Designing a minibinder against a bacterial universal stress protein

This site on a bacterial universal stress protein poses two chemical problems at once. The edge of a β-strand offers backbone groups that need hydrogen-bond partners, while the surface between that strand and a neighboring helix is largely hydrophobic, with charged residues at its rim. A binder must cover the nonpolar surface and also compensate the polar groups for the water they lose.

The target sequence is: MADIKRILFATDFSDNSRYALTFAISFAQKYDAMLYVLHVIQQPSYPLGMYAEISFDAMDKFSQSISEAVQKEMQTLKEKDLKGCSKFECLIVHGTPFLEILRTAKEKNVELIVVGTHGRTGLDHVLFGSTAEKVVRRAPCPVLSVRLPGKEFKIA

The starting binder has 63 residues: MDKEIILDILEEIYKHGFTLATIYDKNGEPIMVYLFKDNKVKLYLKDEFKEVEKEFKEVKKKR

Folding the sequences together gives this model.
């Protein structure tokens, strides 16, 4: 008997990502599966001369501001997008996006990873983001990649 | 991945109006590619899942 009980979805909080989340929610509910919603905070790369000794304290406050903003975005997602979902867990981690997606999939024994690819320009159906490509190549389970609706899916 | 799961994924993709979707197996090999363009679905399925295409056509007819 086919069974999926644990699904991982990675979000960047974009409108396109939120639309793909509605698919992940619908599918998880069909299987009565746990839905893990992951956001990875990627550490910024700063030019060396711009962030000298004076910037250590500024960098710490900047990182805290980013973390607080991400927590607020995740709380909003819980309240608005996941309100009707009975089985979910939201995760915020720091690191390299594809590595943390893979690590989470292994740690939670995830049986399906769902990723959205952005439909930005011309060759959308030929290309997907480097994070998604790296996840596909190394995933411990099947990966579903969906192309998000382009500009046709706009909130007016 | 089981044939029944792939069919369920196809149904949800179709209902959500996605224009491109791909299922990759654990080795990174594509086992399903779904393209919706010009009111038509183009569907690639790895040989062991070819039967799913017939079942999906019936799902589309049920509308």

All structures here are computer models, and every effect on binding is predicted from them rather than measured.

In the starting model, the binder's first strand pairs with the target through backbone hydrogen bonds from L20, T22 and Y24 to target R147, S145 and V143, respectively. The binder's first helix lies against target F23, F27, K30 and Y31. Each variant is made from the parent, meaning the best design so far, and is compared with it. Substitutions always refer to the binder, and target residues are identified as such.

1. I23G+K26Q is predicted to impair binding severely. In the parent, strand residue I23 grazes target V143 and L144, and loop residue K26 rests on target C141. The variant has no reliable placement, so its contacts cannot be read. Glycine may loosen the pairing strand, but the two effects cannot be separated.

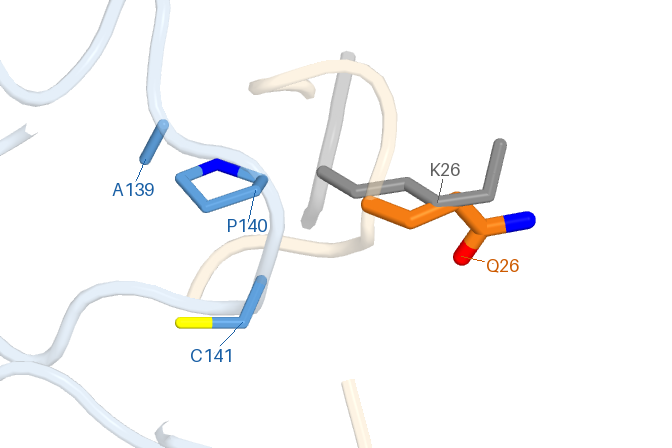
K26Q is overlaid on the parent's pose near target A139, P140 and C141, with the old side chain gray, the new one orange and target residues blue. In every panel, a dashed line is a polar contact in that particular model; the description keeps to bonds found in a majority of the models.

2. I13Y+H16L is expected to be a much weaker binder. On the parent's helix, I13 lightly touches target F23 and L144, while H16 makes hydrogen bonds to target Y19 and F23. No dependable complex emerges for the variant. Added bulk at position 13 and the loss of a polar side chain at 16 are both plausible causes.

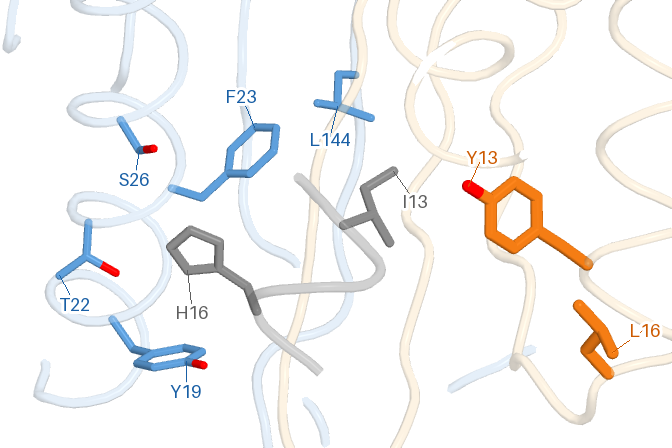
I13Y and H16L are superimposed on the parent's pose beside target Y19, T22, F23 and L144.

3. I13V+A21G is computed to be strongly unfavorable. Both substitutions remove carbon, one near target F23 and the other where strand residue A21 meets target V146. The binding geometry becomes uncertain, perhaps because packing is lost or the strand grows more flexible.

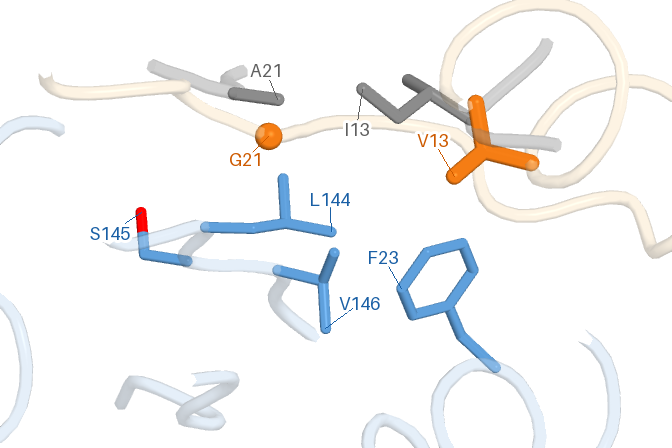
I13V and A21G are shown with target F23, L144, S145 and V146.

4. E11R+K26E leaves predicted binding about the same. Helix residue E11 loses its salt bridge to target K30, and arginine puts a like charge nearby. E26 lies against target C141 as lysine did. Tolerance of two charge reversals suggests that neither charge is decisive, although their effects could offset each other. The parent is retained.

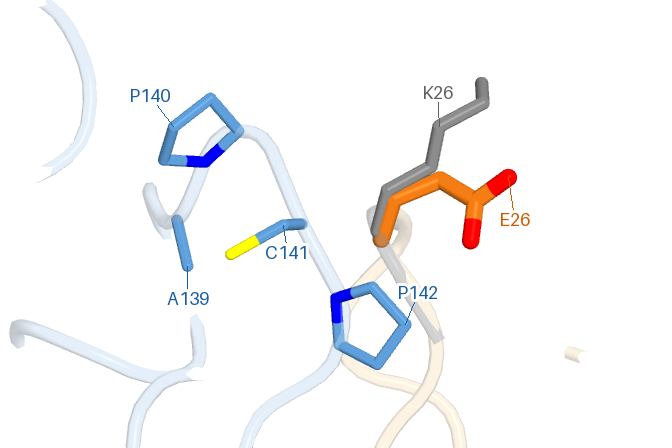
K26E is shown beside target A139, P140, C141 and P142.

5. A21L+Y24H is predicted to destabilize the complex greatly. In the parent's strand, A21 contacts target V146, and Y24 covers target V136 and V143. The variant cannot be placed with confidence. Leucine may be too large for position 21, or histidine too polar for the valines opposite position 24.

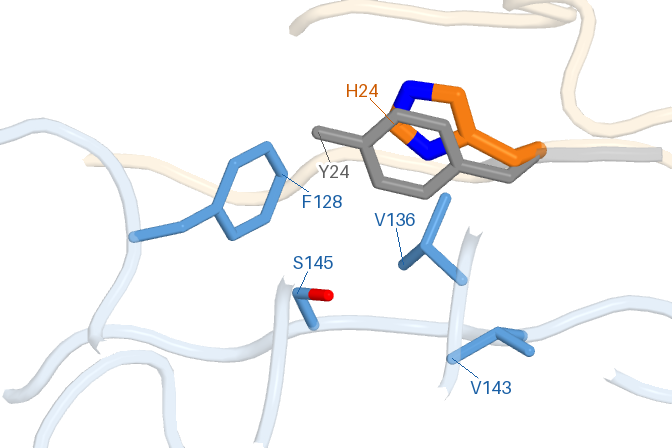
Y24H is shown among target F128, V136, V143 and S145.

6. A21R alone is predicted to diminish binding sharply. A methyl group against target V146 becomes a long, charged side chain, and no well-defined complex results. This variant isolates position 21 as sensitive. Together with the glycine and leucine variants, it suggests a snug nonpolar space that alanine fits.

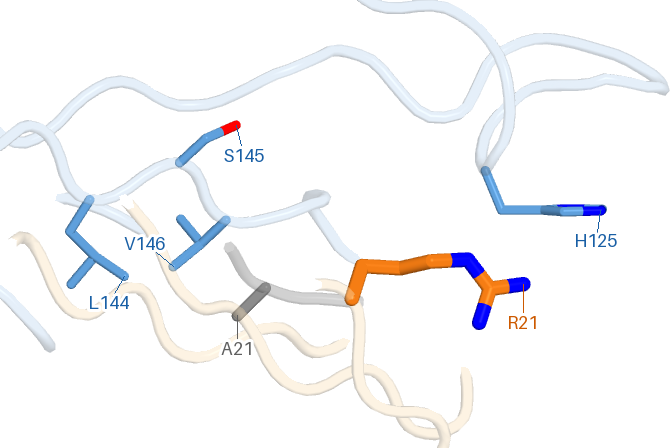
A21R is laid onto the parent's pose near target H125, L144, S145 and V146.

7. I23L is predicted to improve binding. Isoleucine only brushes target V143 and L144, whereas leucine settles against target L144. The two side chains are isomers, so the gain probably comes from shape: branching farther from the backbone may bring the methyl groups within better reach. This variant becomes the parent.

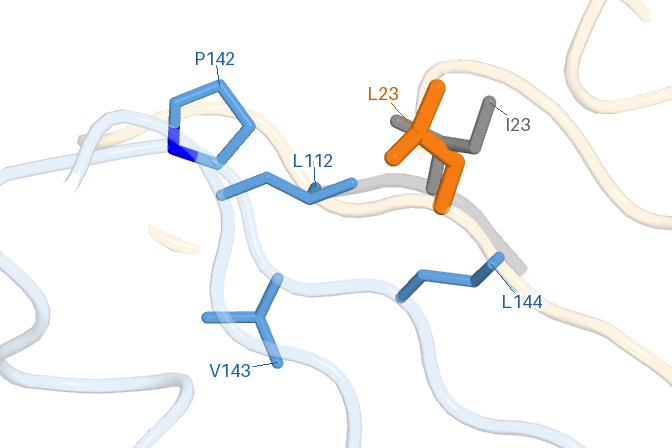
I23L is shown with target L112, P142, V143 and L144.

8. With A21M+Y24I, the design is expected to be a far weaker binder. The parent's contacts with target V146, V136 and V143 cannot be followed in the variant, whose placement is unreliable. Methionine fits the idea of crowding at position 21, though removing the aromatic ring at 24 may also contribute.

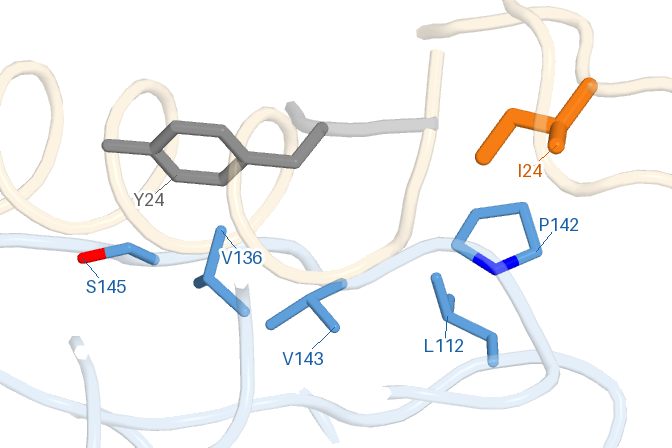
Y24I is overlaid on the parent's pose beside target V136, P142, V143 and S145.

9. H16L+Y24L is computed to be highly unfavorable. In the parent, H16 hydrogen-bonds to the backbone of target T22, and Y24 lies on target V136 and V143. Leucine can reproduce neither a side-chain hydrogen bond nor a flat ring. Either loss could matter, but there is no trustworthy model of this complex to decide between them.

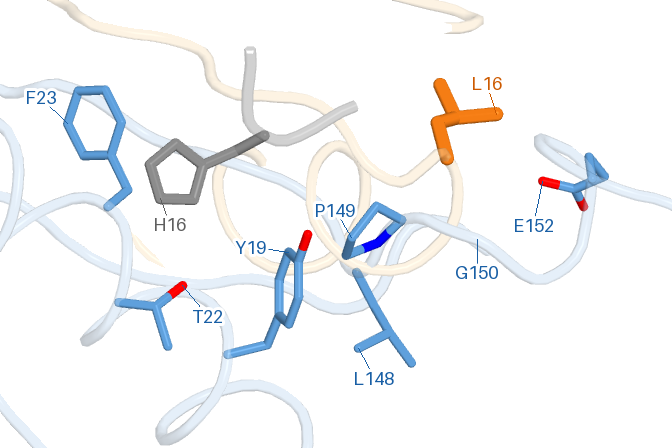
H16L is superimposed on the parent's pose near target Y19, T22, F23 and P149.

10. E12V+L20E is predicted to boost binding. On the helix, V12 gives up a hydrogen bond to target S26 but still contacts target F23, whose ring probably suits a nonpolar neighbor. Binder I9 and I13 now pack against that ring too, while H16 leaves it and moves its hydrogen bond from target T22 to target S26. E20 keeps the backbone pairing and packing with target R147 and adds a complementary charge. Either substitution may supply the gain, and both are carried forward.

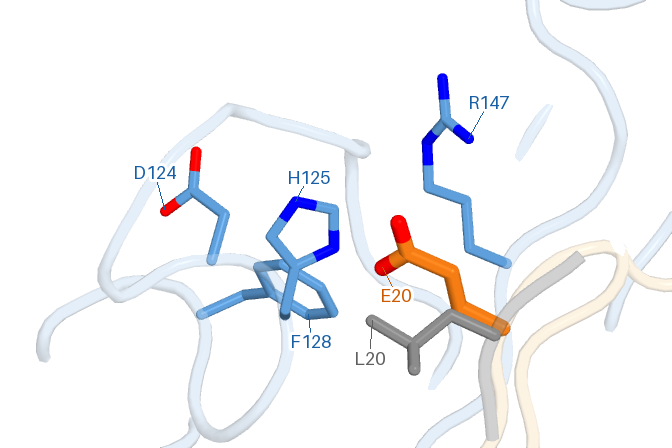
L20E is shown with target D124, H125, F128 and R147.

11. F18M+T19P makes little difference to predicted binding. In the loop between helix and strand, M18 keeps contact with target Y19, F23 and V146 but not target A20 or L148. P19, which has no amide hydrogen, loses the backbone bond to target R147 and rests on target L148 and P149. The new packing may balance the losses, and the parent stands.

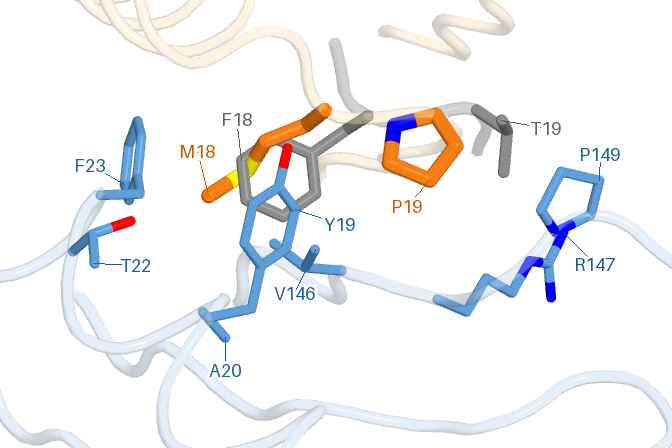
F18M and T19P are shown near target Y19, F23, V146, R147 and P149.

12. I13L+F18M is predicted to stabilize the complex. L13 stays against target F23, and M18 contacts target Y19, T22 and F23, giving up target A20, V146 and L148. Meanwhile V12 gains packing with target S26 and F27, and H16 with target S26. The helix appears to seat more closely, although neither substitution can be credited alone. Both enter the parent.

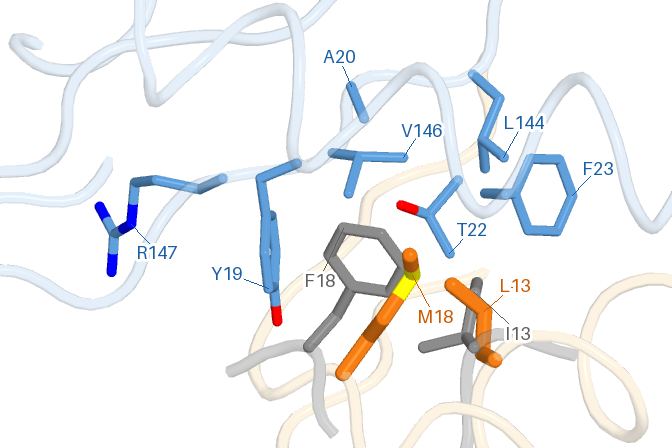
I13L and F18M are shown with target Y19, T22, F23, L144 and V146.

13. D2V+D8W is predicted to impair binding greatly. Near the binder's N-terminus, V2 loses the contact that aspartate made with target A2. On the helix, W8 touches target F27, K30 and Y31 but forfeits the salt bridge to target K30 and the hydrogen bond to target Y31. The extra nonpolar surface apparently does not repay these losses.

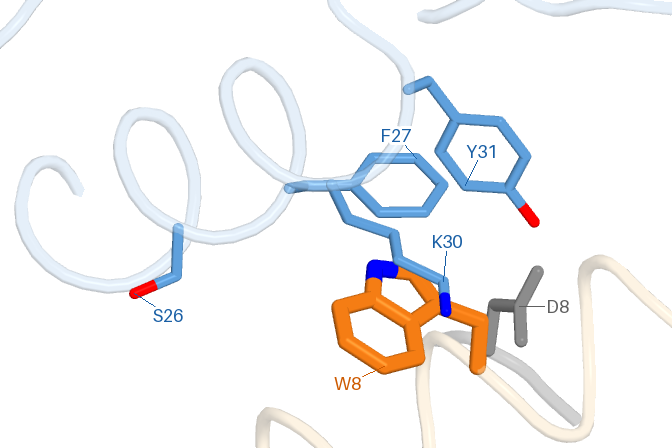
D8W is shown beside target S26, F27, K30 and Y31.

14. A much weaker binder is expected from L13F+L23Y. F13 reaches target F27 and L144 as well as target F23, while Y23 contacts target P142 in place of target L144. Binder M1 loses target P142, and binder D2 and I5 lose target A2. Despite new contacts from binder D8 and M18, the larger rings may push the interface into a poorer fit.

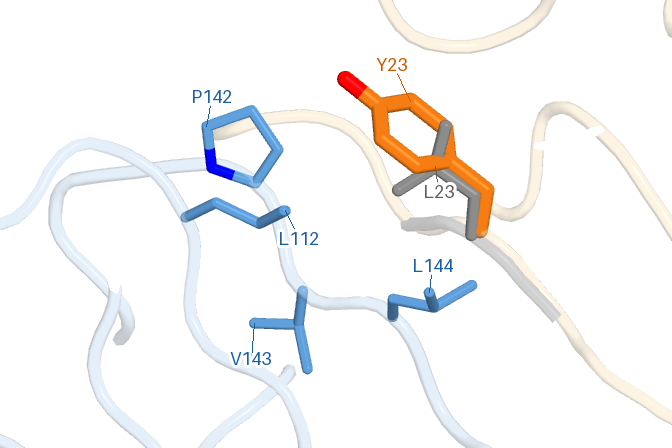
L23Y is shown among target L112, P142, V143 and L144.

15. L13G+H16N is computed to be unfavorable. G13 scarcely reaches target F23, and N16 only skims target S26, without histidine's hydrogen bond. The salt bridge from E11 to target K30 also disappears, as does packing by M18 on target Y19. Smaller side chains and glycine's low helix propensity probably loosen the helix's fit.

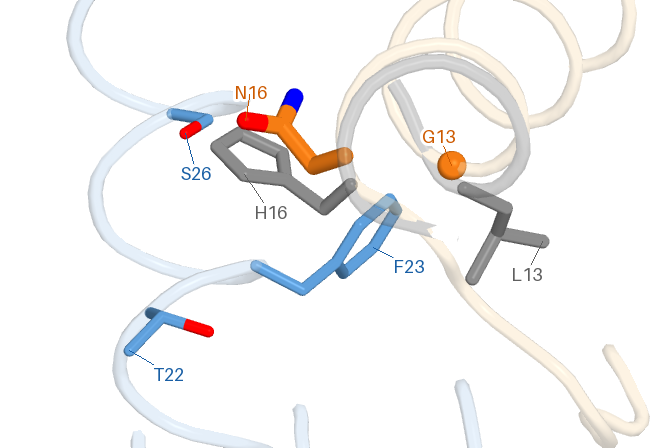
L13G and H16N are shown with target T22, F23 and S26.

16. For E11K+Y24F, predicted binding is essentially unchanged. K11 loses the salt bridge to target K30, again suggesting that this pair is dispensable. F24 preserves both the packing on target V136 and the backbone bond to target V143, so the tyrosine hydroxyl seems to add little. Neither substitution is kept.

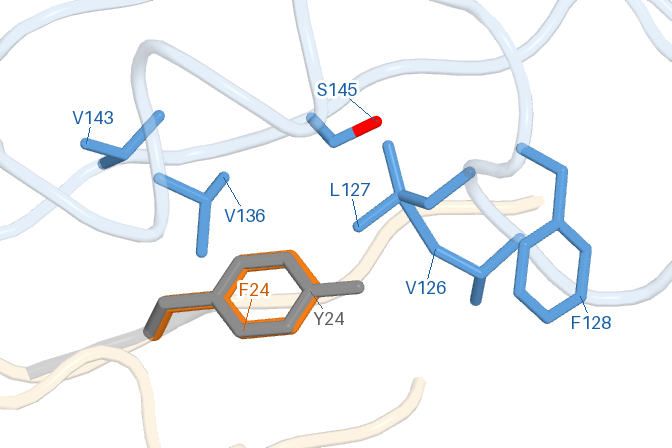
Y24F is shown near target F128, V136, V143 and S145.

The best design is variant 12, which carries E12V+I13L+F18M+L20E+I23L. It is expected to be a far stronger binder than the starting design, and its confidently modelled interface includes a salt bridge from E20 to target R147.

Its sequence is: MDKEIILDILEVLYKHGMTEATLYDKNGEPIMVYLFKDNKVKLYLKDEFKEVEKEFKEVKKKR

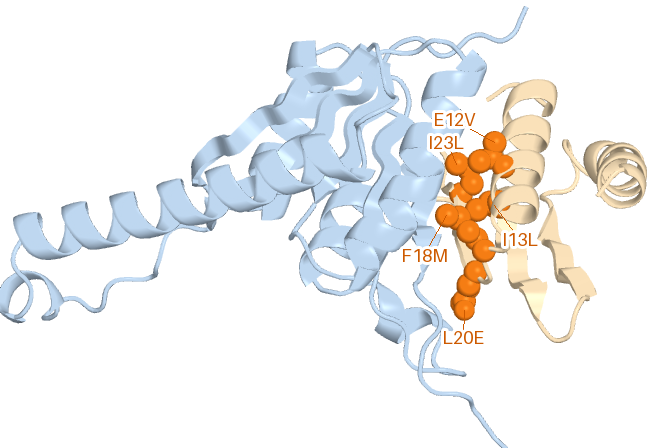
The final complex is shown with the target pale blue, the binder pale orange and the side chains that differ from the start as orange spheres.

For this target, the predictions favor a binder strand that pairs with target V143, S145 and R147, beside a helix that covers target F23 and F27. On the strand, they favor alanine at 21 against target V146, leucine at 23 against target L144, and tyrosine or phenylalanine at 24 against target V136. Glutamate at 20 complements target R147. Around target F23, they favor moderately sized nonpolar side chains, namely binder I9, V12, L13 and M18. Polar partners flank this patch, with binder D8 meeting target K30 and Y31, and binder H16 meeting target S26. Charge at binder positions 11 and 26 appears to matter little.

The predictions argue against enlarging position 21, placing glycine in the contacting helix or strand, putting bulky rings at 8, 13 or 23, and replacing H16 with leucine. Only positions 21 and 23 are tested by single substitutions, so the other preferences are inferred from paired changes and modelled contacts.